Mutating a nanobody against a LuxR family regulator

The target is a two-component transcriptional regulator of the LuxR family, from Bacteroidota.

Target sequence: MKRIIIADDHSFIRLGIIQILKDEYPTVEITEVGDGESLIKTVIQQDFDLVITDLEMPGRSGLDALVQIKLIKPSLPVLVLSIYTEELYAVRVLKAGASG

Starting nanobody, numbered sequentially along the chain: DVQLVESGGGSVQAGGSLRLSCAASGKTDNILVMGWFRQAPGKEREGVAAGLTRYDITYYADSVKGRFTVSLDNAENTVYLQMNSLKPEDTALYYCAALRLLPSGYSGINFRYYWGQGTQVTVSS

Structure prediction before any mutation:
Amino acid sequence: MKRIIIADDHSFIRLGIIQILKDEYPTVEITEVGDGESLIKTVIQQDFDLVITDLEMPGRSGLDALVQIKLIKPSLPVLVLSIYTEELYAVRVLKAGASG
Amino acid sequence: DVQLVESGGGSVQAGGSLRLSCAASGKTDNILVMGWFRQAPGKEREGVAAGLTRYDITYYADSVKGRFTVSLDNAENTVYLQMNSLKPEDTALYYCAALRLLPSGYSGINFRYYWGQGTQVTVSS
Repeated sequence: MKRIIIADDHSFIRLGIIQILKDEYPTVEITEVGDGESLIKTVIQQDFDLVITDLEMPGRSGLDALVQIKLIKPSLPVLVLSIYTEELYAVRVLKAGASG
Repeated sequence: DVQLVESGGGSVQAGGSLRLSCAASGKTDNILVMGWFRQAPGKEREGVAAGLTRYDITYYADSVKGRFTVSLDNAENTVYLQMNSLKPEDTALYYCAALRLLPSGYSGINFRYYWGQGTQVTVSS
């Protein structure tokens, strides 16, 4: 069973990712958070197989949250959402310790 | 391309109800999410409610939970927003939005937003 946390303040993108994940992993357990502070708090308290995060979240920087997560759980894979334009989003893979 | 046509906006007194609808046409395959955003004067656009097209999973902003209901009619590619117990702070331009999964031509997963022109909701005290 996969346990995945998604951090994004764009509710539609979160839902789109959830649909794709449930299509691929029907038994997936998904935790949703809307900001970087909530992401860090939740990753400290629970174990996950994957983090999916936007780096540009309101308030706390998603980049700062990513740095904190890598300090706490260096082996936890993180996928980063990228914005090409206001209308186009992409999900990209970042490995722990890789430049990306 | 995807076109979104909204209807149902208007003026109502506090405590009243309105029902918004939005029909999608064009390339509607792989629309994953349909729902609603709103923008009040002087504020940033915010997500209000949304639903997945293939699963019974919905999202609501905290400010509208218990008062608004989003629903989807996949046969008609239409999303609805039932707005009950309206308050003056619900006054905004409401936009229908759709999120479509694009065919992969790059590594990764690519989404695109499509937007309606917006429909005004005004709630007087």

All structures and binding changes described here were predicted by a model, and none was measured in the lab.

The first mutant, I109->V in the nanobody's CDR3, scored about level with the starting design and was not kept. Valine preserved the backbone hydrogen bond to the target's V91 and packed against that residue instead of I20, apparently an even trade between small hydrophobic contacts.

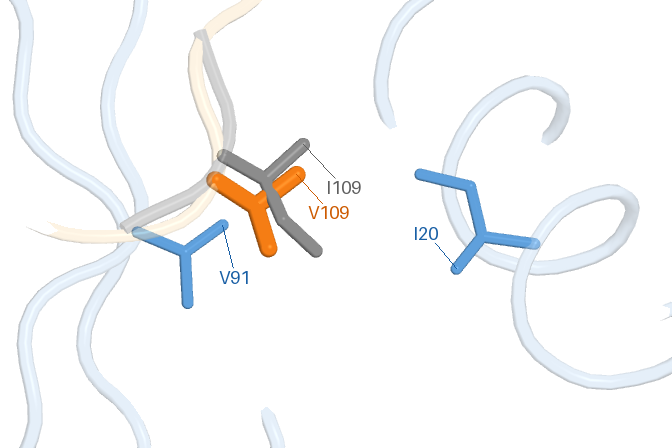
I109->V beside target I20 and V91, with the old side chain in gray, the new one in orange and target residues in blue. In every panel, a dashed line is a polar contact in that particular model; the discussion ignores those that don't recur across predictions.

I109->W made a better predicted binder and became the best design so far. Where isoleucine had packed only against the target's I20, tryptophan also reached I17 and L21 on the helix and I52, L79 and V91 on the strands, with the backbone bond intact. Its broad ring probably buries hydrophobic surface that shorter side chains cannot reach.

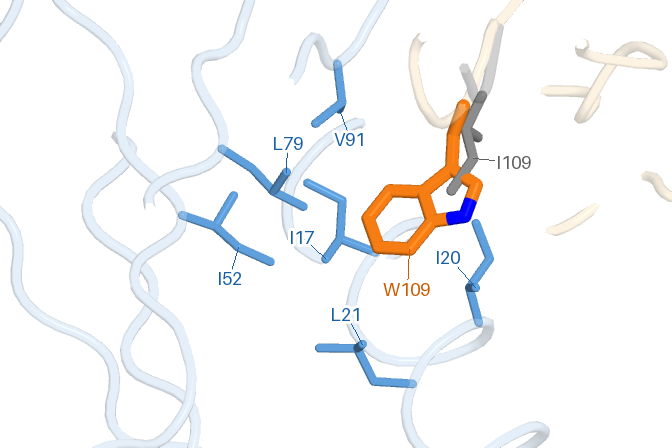
I109->W with target I17, I20, L21, I52, L79 and V91.

G35->S/A50->I/L52->Y, in CDR1 and CDR2, was far less likely to bind, by the model, which could not place it reliably. G35 had grazed the target's F12, A50 had rested against it, and L52 had covered target L15 and Q19. Enlarging all three may have crowded the helix, though no single mutation can be blamed.

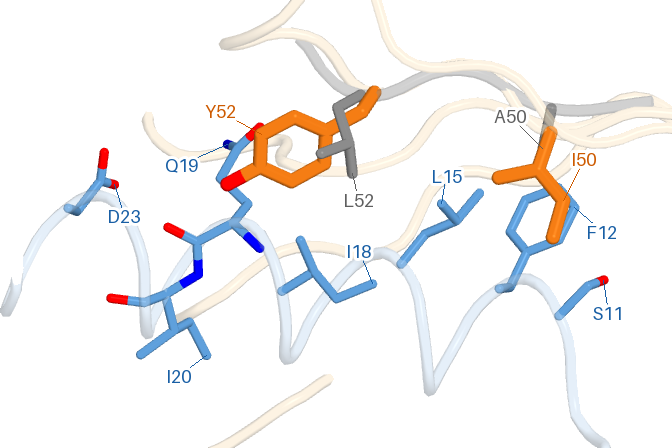
L52->Y and A50->I overlaid on the earlier pose, near target F12, L15, I18 and Q19.

L32->Q/I57->D/Y113->E left the modelled interaction about as strong as before and was set aside. In CDR1, Q32 traded packing on the target's G16, Q19 and I20 for hydrogen bonds to Q19. In CDR2, D57 formed a salt bridge with target K22. In CDR3, E113 lost target F12 but hydrogen-bonded to Y89. The polar gains may simply have offset the lost packing.

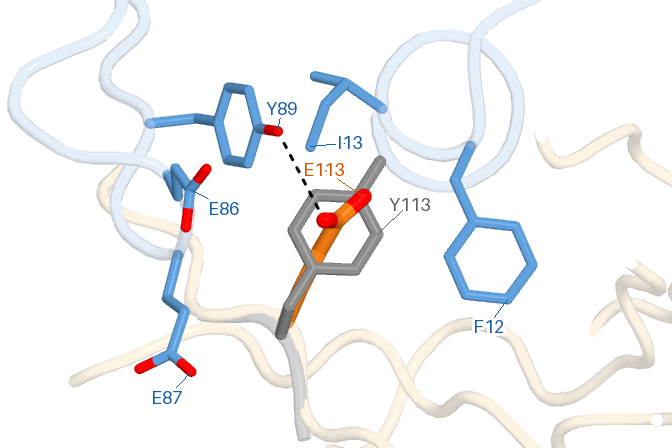
Y113->E with target F12, I13, E87 and Y89.

A50->V scored below the best design so far. This CDR2 alanine had touched the target's F12, and valine added L15, while the nanobody's F111 lost contact with target Y89. A branched side chain here may nudge the helix and disturb the fit elsewhere, so an extra contact need not help.

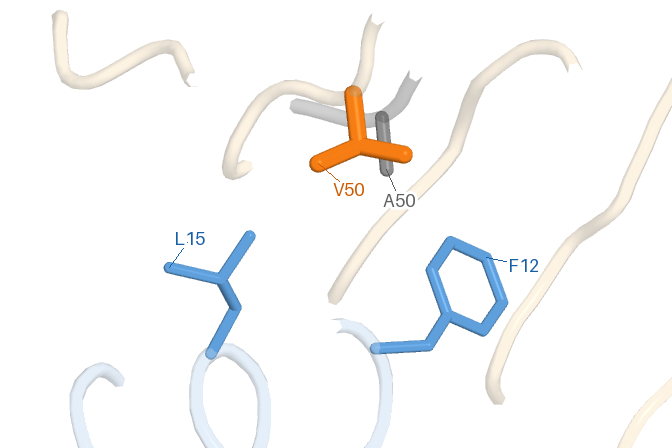
A50->V with target F12 and L15.

Y59->D/A97->L/W109->V was computed to be highly unfavorable and gave no trustworthy model of the complex. It put a charge where CDR2's Y59 had met the target's S11, added bulk where CDR3's A97 had met F12, and removed the tryptophan ring. Losing that ring probably contributed, but the three effects cannot be separated.

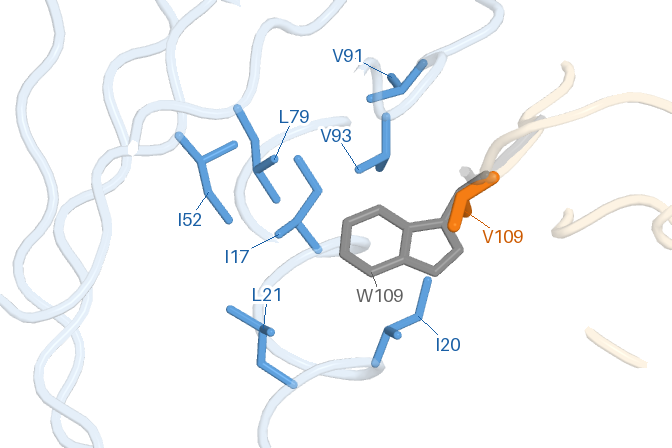
W109->V with target I17, I20, L21, I52, L79 and V91.

With Y113->F, predicted binding hardly moved, and tyrosine stayed. Phenylalanine made the same contacts with the target's F12, I13 and Y89 and the same backbone bond to E87, suggesting that the hydroxyl added little.

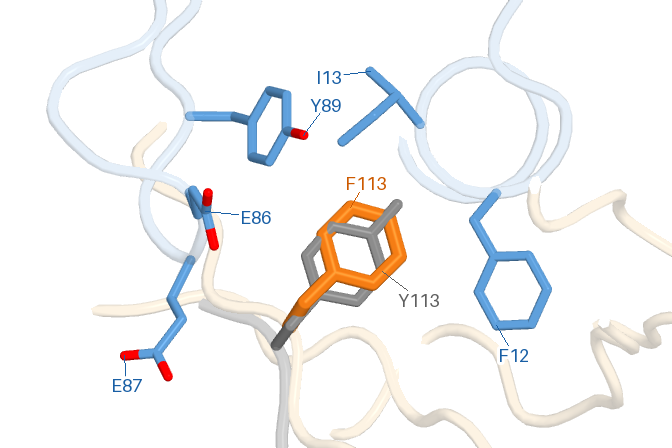
Y113->F with target F12, I13, E87 and Y89.

F111->N/R112->Q/Y113->W was a much poorer predicted binder, with no dependable docking position. This CDR3 stretch had formed backbone bonds to the target's Y89 and E87. F111 had also packed against target I13, I17, I20 and Y89, and R112 had made a salt bridge with E87. A polar asparagine facing that hydrophobic surface is a plausible problem, though the lost charge or the larger ring could also matter.

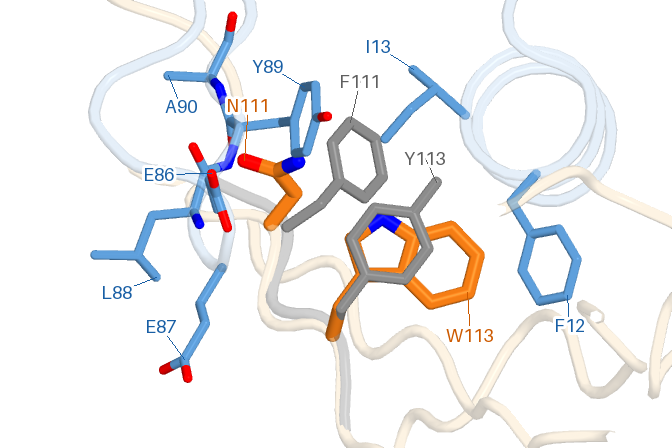
F111->N and Y113->W overlaid on the earlier pose, near target F12, I13, E87 and Y89.

Y55->W/L101->R/F111->L strengthened the modelled interaction, and all three mutations were carried forward. In CDR2, W55 kept contact with the target's Q19, K22 and D23 and extended to P26, though it lacked tyrosine's bonds to the target backbone. In CDR3, R101 lay against target I20 as leucine had, while L111 gave up phenylalanine's packing but held the backbone bond to Y89. Nearby, the nanobody's N110 gained a hydrogen bond to target R92, and its R112 lost the salt bridge to E87. This mix of gains and losses does not reveal which mutation helped.

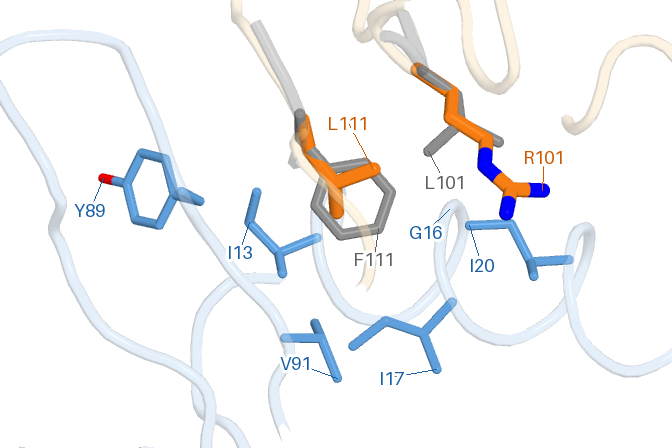
F111->L and L101->R with target I13, I17, I20 and Y89.

Y113->L was more likely to bind, by the model, and became the best design so far. Leucine kept the packing on the target's F12, E87 and Y89 and the backbone bond to E87, but let go of I13. Meanwhile the nanobody's L99 regained a contact with F12 that the previous mutant had lost. The smaller hydrophobic side chain may let CDR3 settle more closely around that ring.

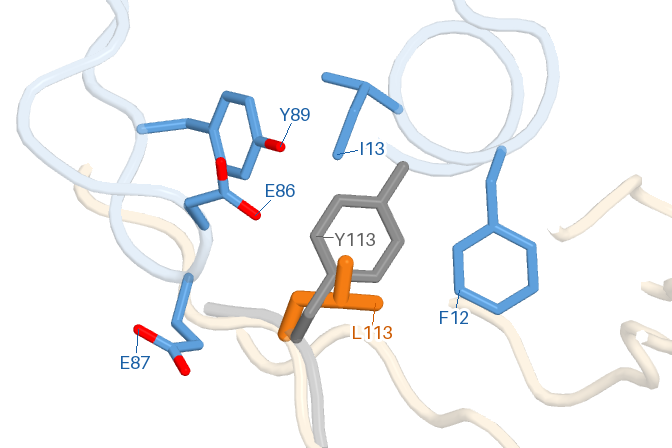
Y113->L with target F12, I13, E87 and Y89.

G108->E in CDR3 was computed to be roughly neutral and was not adopted. Glycine had only brushed the target's V91 and R92, whereas glutamate formed a salt bridge with R92. Such a pair may gain little because both charges must give up favorable contact with water.

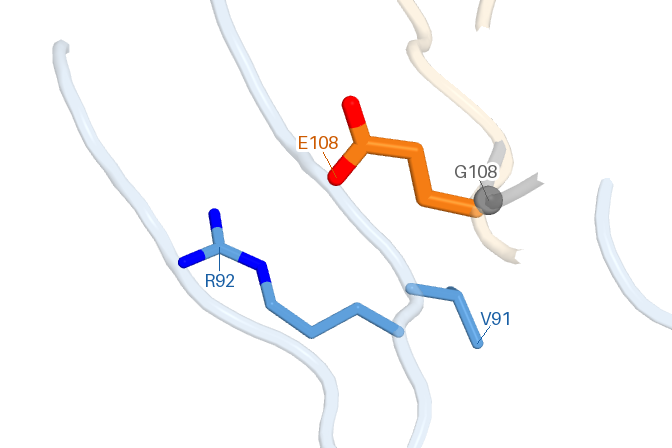
G108->E with target V91 and R92.

M34->A/Y59->K/G108->E scored on a par with the best design so far, which stayed in place. CDR1 position 34 remained marginal to the target's F12. K59 left target S11 for L15 and a salt bridge with E32, and E108 lay against target R92 without forming one. W109 also lost target I17, so gains and losses may have cancelled.

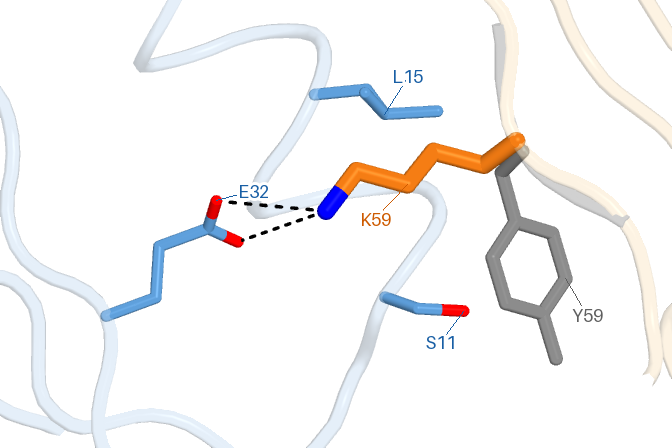
Y59->K with target S11, L15 and E32.

N110->L was neither a better nor a poorer predicted binder, so asparagine was retained. The CDR3 side chain exchanged a hydrogen bond to the target's R92 for packing against L88. This spot seems to accept either polar or hydrophobic chemistry.

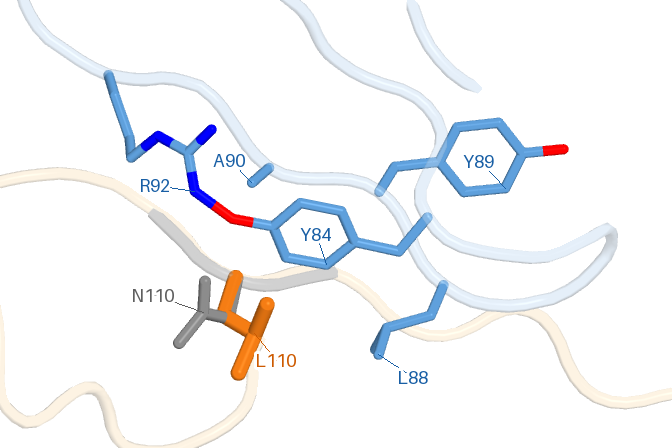
N110->L with target L88, Y89, A90 and R92.

D29->F in CDR1 made no real difference to the modelled interaction and was dropped. Neither side chain made consistent contact with the target, which probably explains why so large a chemical change mattered so little.

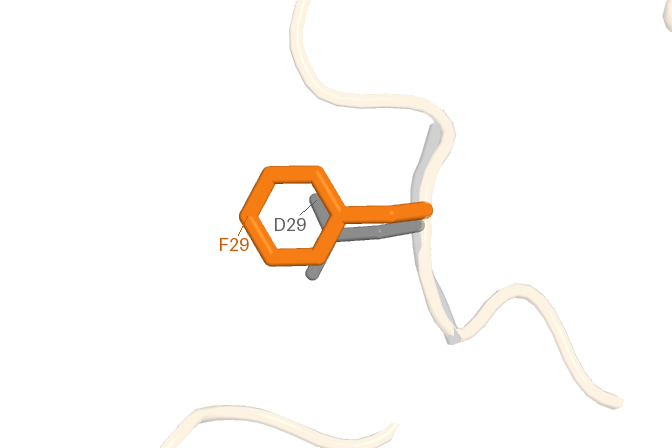
D29->F, with no target residue close enough to be drawn.

R54->N/Y59->H/A97->W weakened the modelled interaction. In CDR2, N54 still held the target's Q19 but reduced the salt bridge with D23 to a hydrogen bond, and H59 moved from target S11 to F12 and L15. W97 packed against F12, while the nanobody's V33, L99 and L113 all lost it. The new rings may have displaced those neighbors, although the missing charge is another candidate.

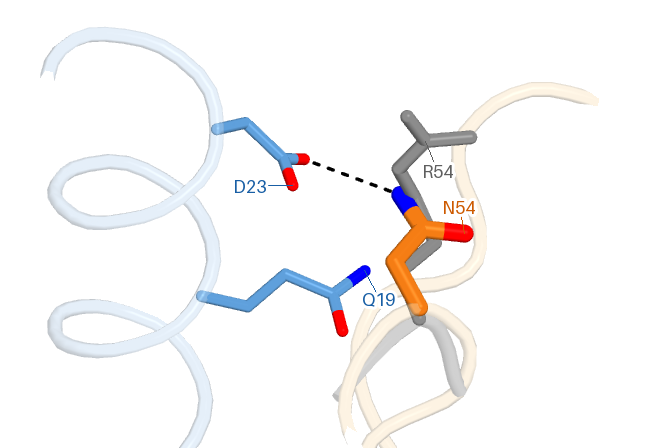
R54->N with target Q19 and D23.

L111->E scored far below the best design so far. The backbone bond to the target's Y89 disappeared, the nanobody shifted position, and W109 lost target I17, L21 and I52. Glutamate was left only skimming target I20, E86 and L88. A negative charge is probably hard to accommodate against this hydrophobic surface, especially with the target's acidic E86 and E87 nearby.

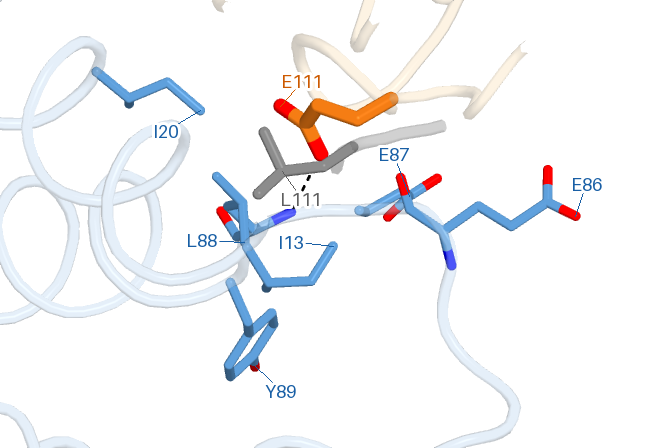
L111->E with target I20, E86, E87, L88 and Y89.

L52->Y, this time alone, was computed to be unfavorable. Tyrosine kept the target's L15 and Q19 and added I18, but its CDR2 neighbors lost contacts: R54 its backbone hydrogen bond to Q19, W55 its packing on P26, and I57 its packing on K22. The larger ring seems to lever the loop away from the helix.

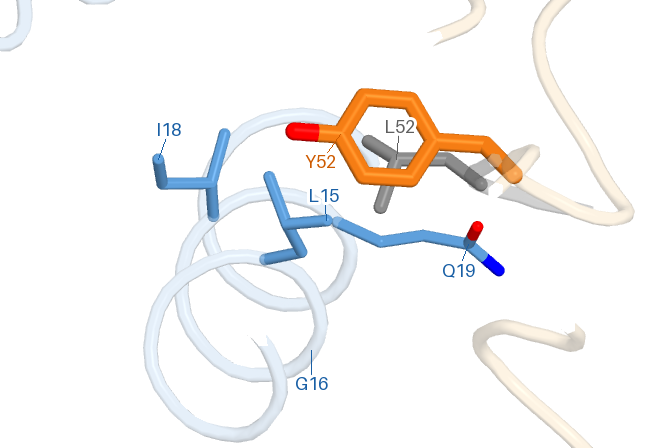
L52->Y with target L15, G16, I18 and Q19.

The best design overall carried Y55->W/L101->R/I109->W/F111->L/Y113->L. It was a far better predicted binder than the starting nanobody, although the model was only moderately confident in its interface.

Final sequence: DVQLVESGGGSVQAGGSLRLSCAASGKTDNILVMGWFRQAPGKEREGVAAGLTRWDITYYADSVKGRFTVSLDNAENTVYLQMNSLKPEDTALYYCAALRRLPSGYSGWNLRLYWGQGTQVTVSS

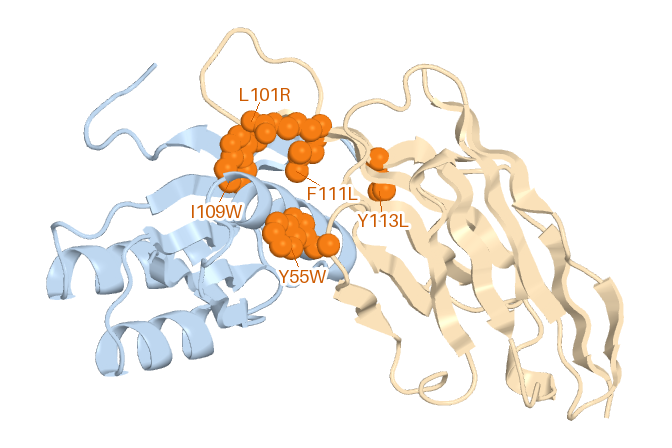
The final complex, with the target in pale blue, the nanobody in pale orange and the side chains that differ from the start as orange spheres.

Against this target, the predictions favor a CDR3 whose backbone pairs with the target's E87, Y89 and V91 through positions 113, 111 and 109. Position 109 does best with a large hydrophobic side chain, tryptophan among those tried, reaching between the target's helix and strands. Position 111 suits a hydrophobic residue such as leucine or phenylalanine, and 113 is fairly tolerant but preferred leucine to tyrosine.

Along the helix, the predictions favor a close hydrophobic fit around the target's F12 and L15, supplied by the nanobody's V33, framework F37, A50, L52, A97 and L99. Farther along, its T53, R54 and W55 provide hydrogen bonds, a salt bridge and aromatic packing across target Q19 to P26, though their individual contributions were never isolated.

The changes to avoid are a negative charge at 111 and extra bulk at 50 or 52, and possibly at 97, which was only enlarged alongside other mutations. New salt bridges from positions 57, 59 and 108 came with no clear predicted gain, and neither did an aromatic ring at 29, away from the interface.